Mutating a nanobody against a BLUF domain-containing protein

The target is a BLUF domain-containing protein from Sphingomonadaceae.

Target sequence: MKRLLYISTARSILHASELDDLLLKAREANSRVGITGLLIVGGRRFLQVLEGADEAIAATYERIRHDPRHFALVKLHDKEVGSRAFGSWAMGFEQVVDG

Starting nanobody, numbered sequentially: EVQLQESGGGLVQAGGSLRLSCAASGRTSGIVLNGWFRQAPGKEREFVAEIWRIKGVIYYADSVKGRFTISRDNAKNTVYLQMNSLKPEDTAVYYCAAIAYVGDLNLYWGQGTQVTVSS

Backbone model:
Amino acid sequence: MKRLLYISTARSILHASELDDLLLKAREANSRVGITGLLIVGGRRFLQVLEGADEAIAATYERIRHDPRHFALVKLHDKEVGSRAFGSWAMGFEQVVDG
Amino acid sequence: EVQLQESGGGLVQAGGSLRLSCAASGRTSGIVLNGWFRQAPGKEREFVAEIWRIKGVIYYADSVKGRFTISRDNAKNTVYLQMNSLKPEDTAVYYCAAIAYVGDLNLYWGQGTQVTVSS
């Protein structure tokens, strides 16, 4: 099982309805291929962790890497793991704000 | 901004222990992830351990599992790395890191602390 952690920069700030739609689609896609994870949004930056089978993670990362909605994608690490840390969610979500 | 300061490095014999500390100051309420990395001479910086704010999720590099423990004291804004059963190959400059929201999510680094393990 593989765990992928990366940070990226959105090309535009997503509004609440756009974030809701993105999360709905990500949760459907992730459930279909057995991926779980967490997305943290702060300003224009995304921090994302994904957990799943090696082939599912590889395919999902290729799709994400070519998604025009973000750029300056940096993989922080990509590791084999024994178990999931975020297995309760197809995609957990947190938006970080001041105050 | 966030400032990180490591301490607790030094010289220790193989099999010994050290505890590193990483004190965070500045705009620390936005920290979402803390980590430790290390860099030996002539090598690239490598991941050692990380701890997430959400659920307290922790990950270790395979080379340190079972020997190193990362922990966090939120009241002191300090992250620790307890290093036990030290080996000469653990010799490196150890850096703490944080990903924190300060206007945007940003990556912050400390200055590093030297750990030297003698045989």

All structures and effects described here are computed predictions, and none has been tested experimentally.

Suppose Y59H were introduced into the starting nanobody, our first reference. What would happen to its binding?

Prediction: Probably little change. In CDR2, Y59 hydrogen-bonds to target R3 and E51 and rests against R3 and A85. The smaller histidine keeps only the R3 contacts, while binder E50 gains packing on target H77. The E51 and A85 contacts seem dispensable here.

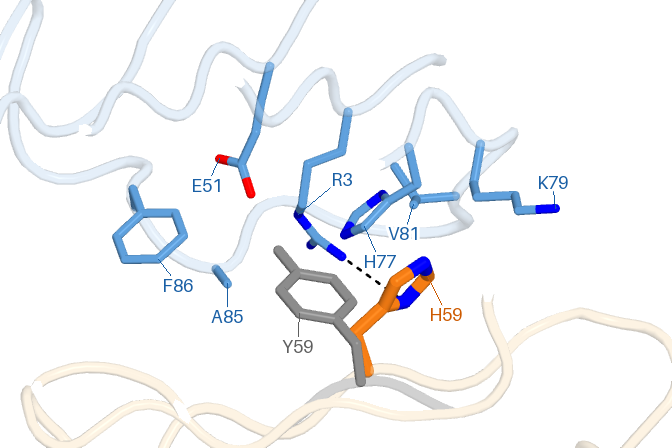
Y59H near target R3, E51 and A85, with the old side chain gray, the new one orange and target residues blue. Throughout, dashed lines are the polar contacts of just the one model drawn; the text goes by what most predictions agree on, which may be fewer bonds.

Would Y101S/L105Q make the binder better?

Prediction: Probably not; it looks worse. In CDR3, Y101 lies against target G42, G43 and V96 to D98, while L105 packs and hydrogen-bonds at target G42 and R45. The mutant cannot be placed reliably. Polar replacements may weaken both patches, but their effects cannot be separated.

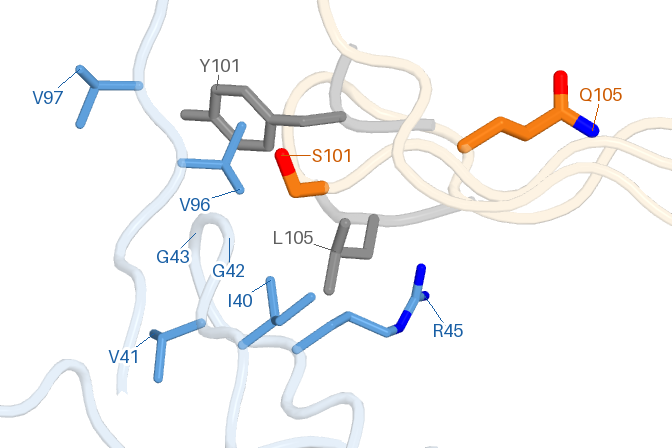
Y101S/L105Q overlaid on the reference pose, near target G42, R45 and V96.

Would V32L/Y101F leave the nanobody binding any differently from the reference?

Prediction: No, essentially no differently. In CDR1, leucine touches target I40 as valine did, although binder W52 loses its own contact there. F101 keeps the tyrosine's partners except target G43, suggesting that the hydroxyl contributes little.

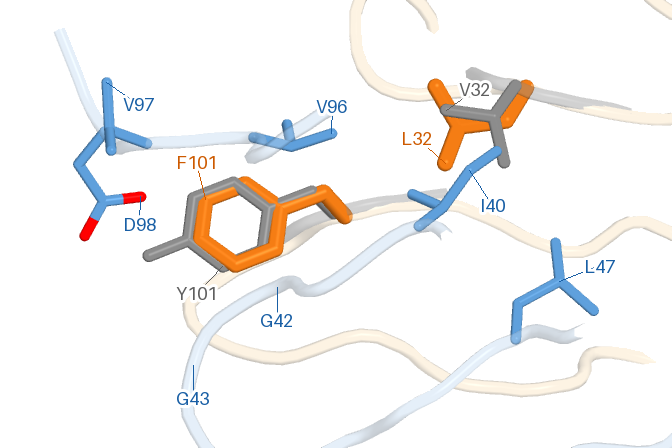
V32L/Y101F near target I40, G42 and V96.

If L105N were the only difference from the reference, would binding remain the same?

Prediction: No, it would decrease. Leucine packs against target G42 and R45 and hydrogen-bonds to both through its backbone. Asparagine has the same backbone, yet yields no dependable binding arrangement. The nonpolar side chain probably helps seat the loop where those bonds can form.

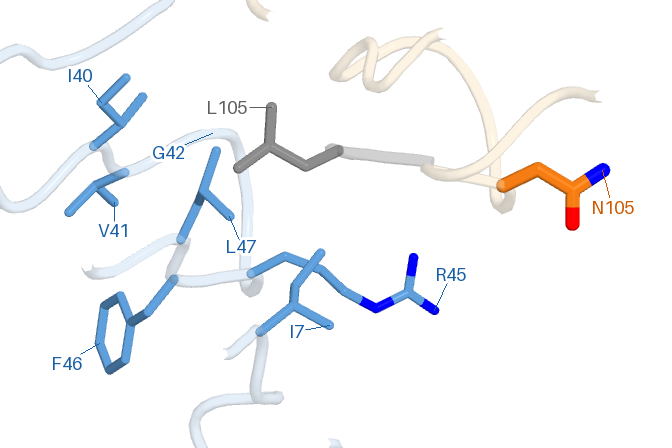
L105N overlaid on the reference pose, near target I40, G42 and R45.

Should I prioritize N34M/K55A when choosing which binders to make?

Prediction: No particular reason; binding looks unchanged. Neither asparagine nor methionine at CDR1 position 34 engages the target consistently. In CDR2, alanine gives up the lysine's contact with target W89, apparently at little cost.

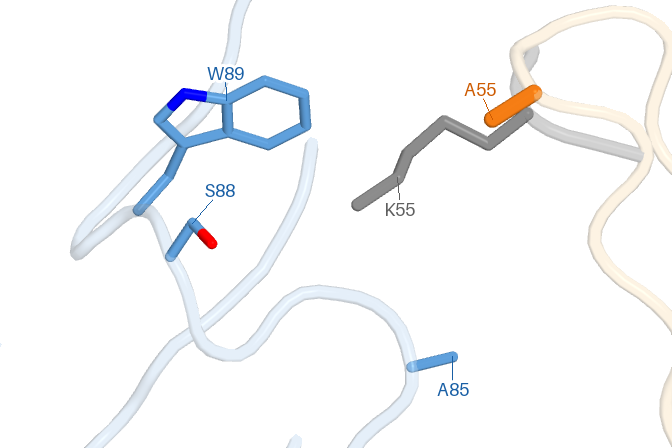
K55A near target S88 and W89.

Does binding get worse or better with G103N?

Prediction: Most likely neither. This CDR3 glycine only grazes target G43, and asparagine finds no lasting partner, so little is lost or gained.

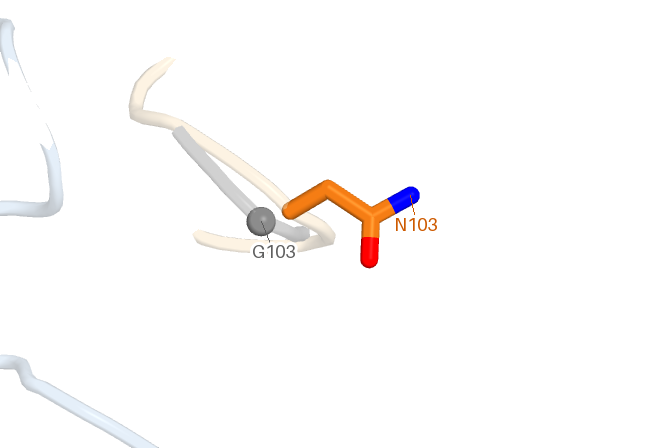
G103N, with no target residue close enough to be drawn.

Suppose N106Q were introduced. What would happen to binding?

Prediction: Probably very little. N106 in CDR3 hydrogen-bonds to target R45, and the longer glutamine does not. The bond may be worth little because water can satisfy these polar groups instead.

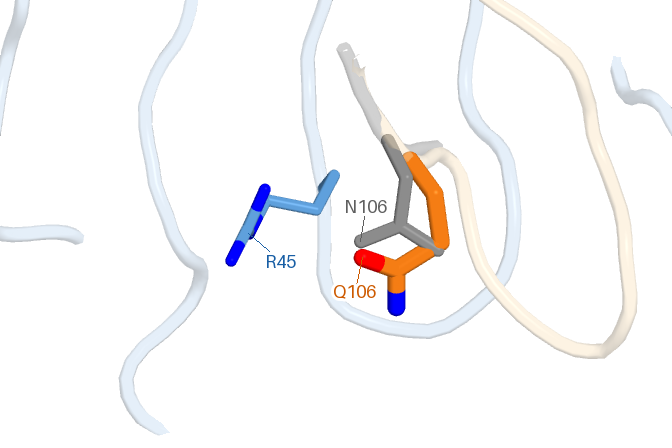
N106Q beside target R45.

Would Y101W/D104S improve the binder?

Prediction: Probably not; it looks unchanged. Tryptophan keeps the tyrosine's packing and adds hydrogen bonds to target D98 and the V97 backbone. Serine loses the aspartate's bond to the target R44 backbone and only brushes R45, while binder L105 loses its backbone bond to target G42. Gains and losses may cancel.

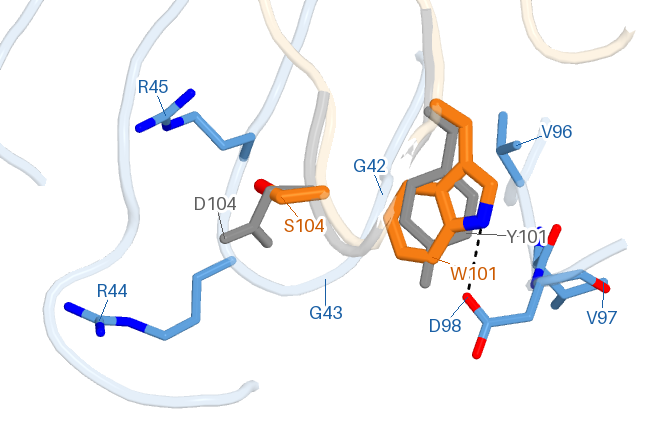
Y101W/D104S near target R44, R45, V97 and D98.

Would I99V/Y101M bind any differently from the reference?

Prediction: Yes, more strongly, and this mutant becomes the reference. In CDR3, V99 touches target L47 as isoleucine did. M101 retains target G42 and V96 to D98 but loses G43. Smaller nonpolar side chains might let the loop settle better, but the contacts do not explain the gain or show which mutation supplies it.

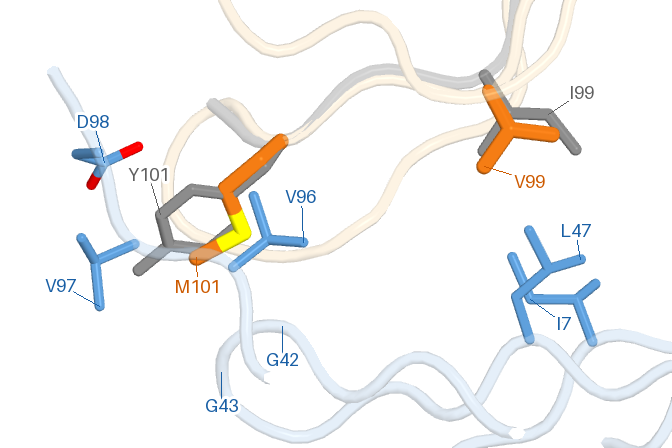
I99V/Y101M near target L47, G42 and V96.

If V57G/L105V were the only difference from the new reference, would binding stay the same?

Prediction: No, it would fall sharply, with no trustworthy placement on the target. V57 in CDR2 rests on target F86, and L105 now reaches target I40 and V41 as well as G42 and R45. Glycine removes one side chain and valine shortens the other, so either patch could be left underfilled.

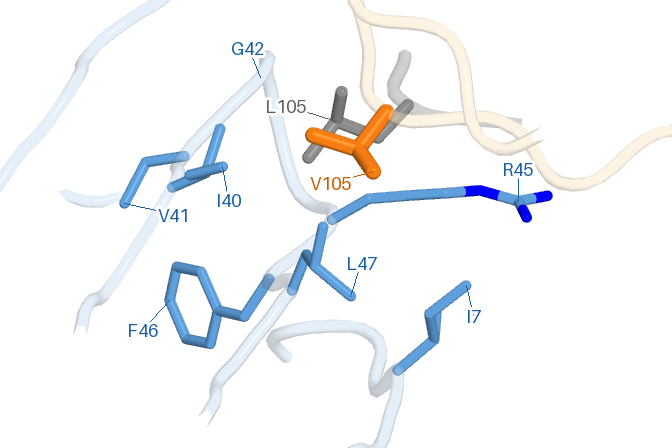
L105V near target I40, V41, G42 and R45.

Should I prioritize D104N?

Prediction: Yes; binding rises, and the mutation joins the reference. Asparagine keeps the hydrogen bond to the target R44 backbone and restores packing on R45, absent in the previous reference. Binder E50 also gains packing on target H77. Despite the nearby arginines, aspartate made no salt bridge, so a neutral amide may do the same job while shedding water more easily.

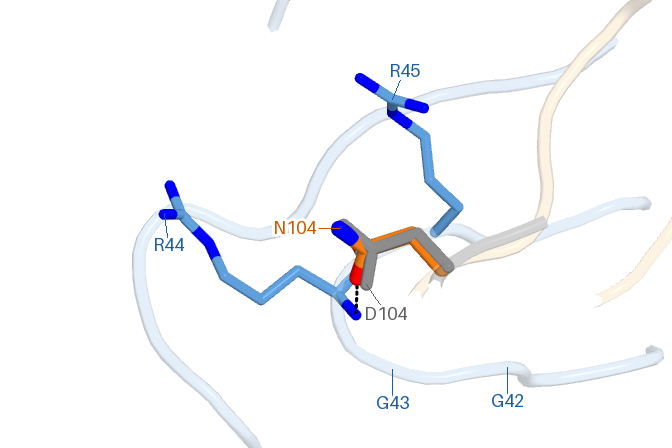
D104N beside target R44 and R45.

Does binding get worse or better with N104W/L105N?

Prediction: Much worse, most likely. These neighbors normally hold the target stretch from I40 to R45, and the mutant has no reliable bound position. L105N was already harmful alone. The bulky tryptophan may also disrupt the bond to the target R44 backbone, but its share is unknown.

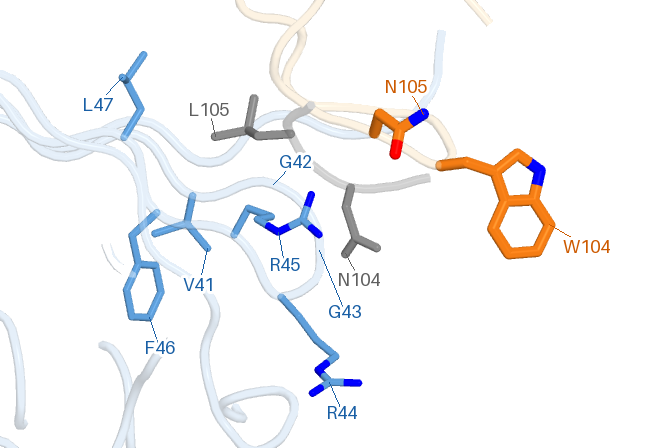
N104W/L105N overlaid on the reference pose, near target G42, R44 and R45.

Suppose L105N/N106D were introduced. How would binding respond?

Prediction: It would probably weaken greatly. Aspartate could in principle turn the N106 hydrogen bond with target R45 into a salt bridge, but no credible complex emerges. Whatever the charge offers, it does not appear to make up for losing the leucine's packing.

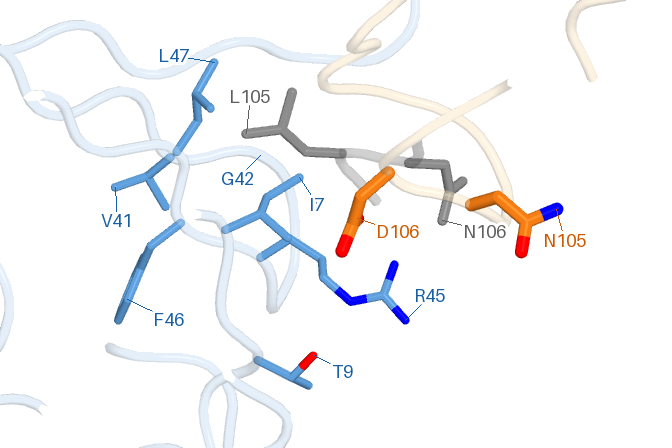
L105N/N106D overlaid on the reference pose, near target G42, R45 and F46.

Would L33A/G103F make the binder better?

Prediction: Probably not; it looks far worse, and its placement is uncertain. In the reference, L33 in CDR1 packs against target L47, and the G103 backbone hydrogen-bonds to target D98. Alanine may leave a gap, or phenylalanine may distort CDR3. Position 103 accepted asparagine earlier, so glycine itself may not be essential.

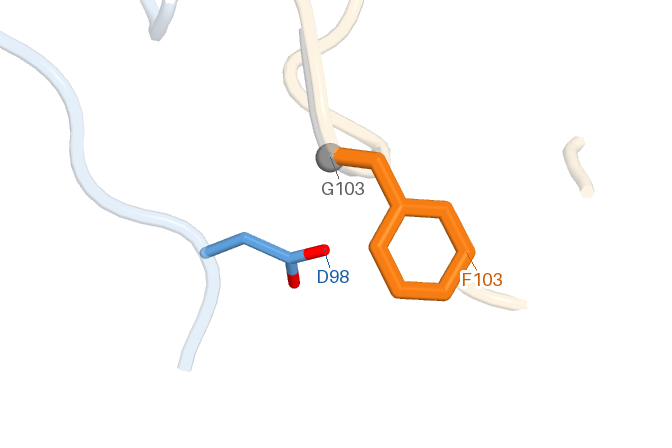
G103F beside target D98.

Would K55A/N104D bind any differently from the reference?

Prediction: Yes, more weakly. Alanine again loses target W89, while binder V57 picks up target A85. Aspartate keeps the asparagine's contacts with target R44 and R45, so contacts alone say little. Because K55A was tolerated alongside N34M and N104D reverses a favorable mutation, the returning charge is the likelier cause.

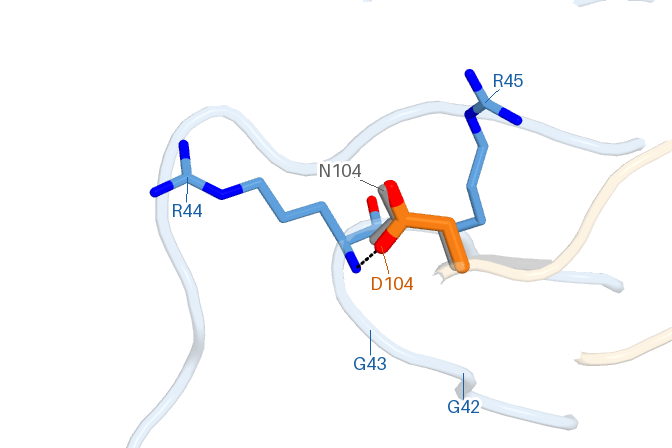
N104D beside target R44 and R45.

If E50Y/V57F were the only difference from the reference, would binding remain the same?

Prediction: No, it would decrease. In CDR2, tyrosine trades the glutamate's salt bridge with target R3 and hydrogen bond to H77 for packing on L5 and H77. F57 keeps target F86 and adds W89. Other packing shifts too, with binder F47 leaving target K79. The added aromatic contact may not repay the lost polar bonds, though neither mutation is tested alone.

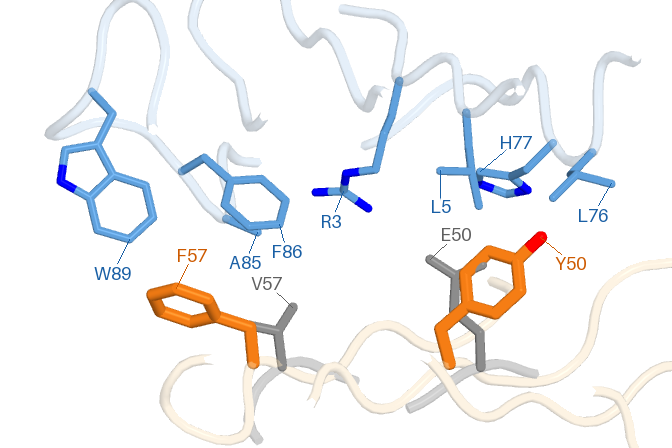
E50Y/V57F near target R3, L5, H77, F86 and W89.

Should I prioritize L33W/K55G?

Prediction: Yes; binding rises greatly, and both mutations enter the reference. W33 keeps target L47 and extends to L5, while G55 gives up target W89. Binder Y59, D62 and K65 gain hydrogen bonds to the target loop at G82 and S83. Binder E50 leaves target H77, and binder F47 leaves target K79. Tryptophan plausibly fills the nonpolar strand surface better, although glycine could also help by relaxing CDR2.

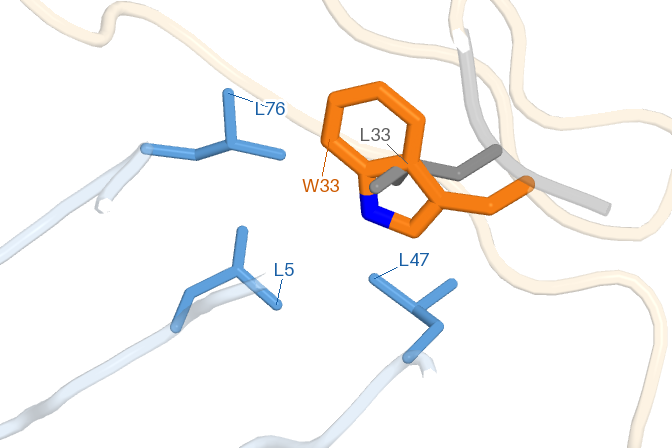
L33W near target L5, L47 and L76.

Does binding get worse or better with V99P/L105Y?

Prediction: Much worse, most likely, and the binder shifts on the target. Position 99 moves from target L47 to I7. Y105 lies along target G43 to R45, losing the leucine's packing on I40 to G42 and F46 and its backbone bond to G42. Binder W33 also loses target L47. Tyrosine may be too large for the leucine's place, and proline may reshape the loop.

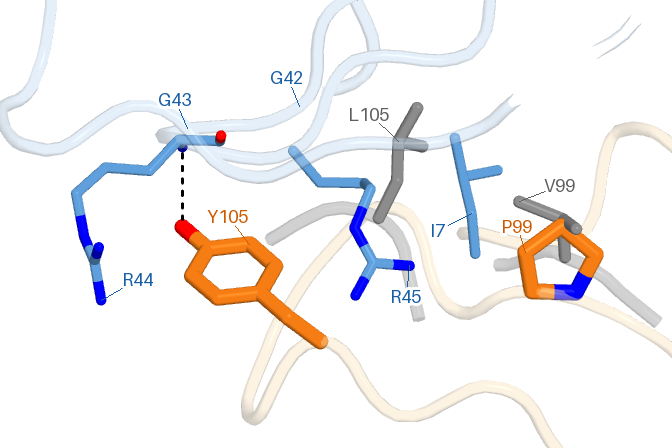
V99P/L105Y near target I7, G43 and R45, with the reference binder overlaid on the new pose.

Suppose R53N/Y59D were introduced. What would happen to binding?

Prediction: It would probably weaken. In CDR2, N53 loses the arginine's salt bridge with target E94. D59 forms salt bridges with target R3 and K79 but surrenders the tyrosine's packing and its bond to the S83 backbone. Binder E50 loses target R3, and binder W33 loses target L47. The new aspartate may compete with E50 rather than add to it, though R53N could also account for the decline.

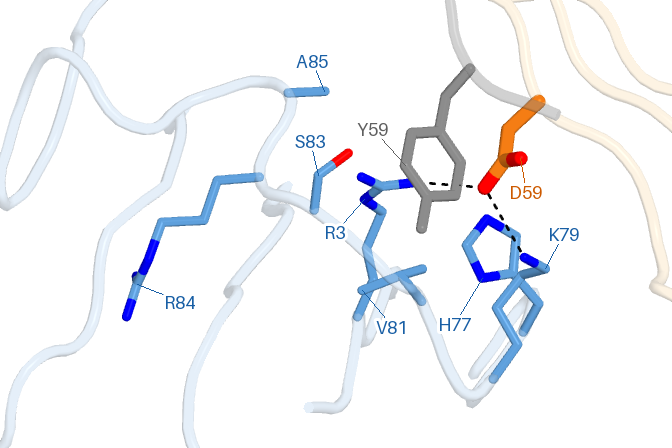
Y59D near target R3, K79, V81 and S83.

The best design overall carries L33W/K55G/I99V/Y101M/D104N. It is predicted to bind far better than the starting nanobody, with a confidently modeled interface.

Final sequence: EVQLQESGGGLVQAGGSLRLSCAASGRTSGIVWNGWFRQAPGKEREFVAEIWRIGGVIYYADSVKGRFTISRDNAKNTVYLQMNSLKPEDTAVYYCAAVAMVGNLNLYWGQGTQVTVSS

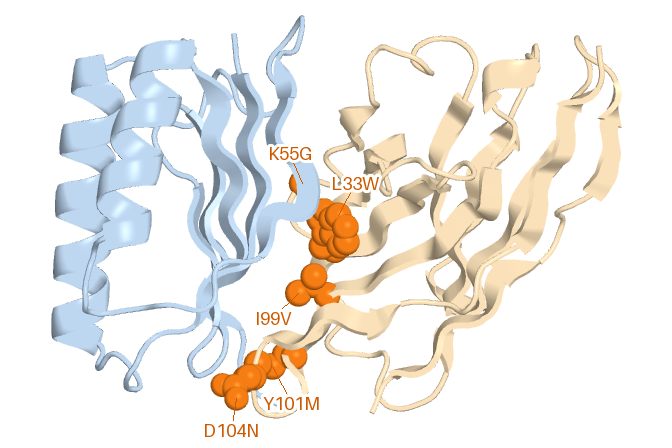
The final complex, with the target pale blue, the binder pale orange and side chains that differ from the start as orange spheres.

For this target, the predictions favor nonpolar cover over the strand residues L5, L38, I40, L47 and V49, supplied by binder V32, W33, W52, I54 and V99. Binder V57 extends that cover to target F86. In CDR3, they favor leucine at 105, packed along target I40 to G42, R45 and F46 with its backbone bonds intact, and neutral asparagine at 104. Position 101, beside target V96 to D98, accepts several large, mostly nonpolar side chains, with methionine doing best in combination with V99.

Around this core, the favored design keeps binder R27, E50 and R53 paired with target D98, R3 and E94, and Y59 against the target loop around S83. Binder K55 and N106 appear dispensable. The predictions argue most consistently against replacing L105, since every mutant that did so fared worse. They also disfavor restoring the charge at 104 and, on the evidence of paired mutations only, shrinking positions 33 or 57, placing a bulky ring at 103, or giving up the salt bridges at 50 and 53.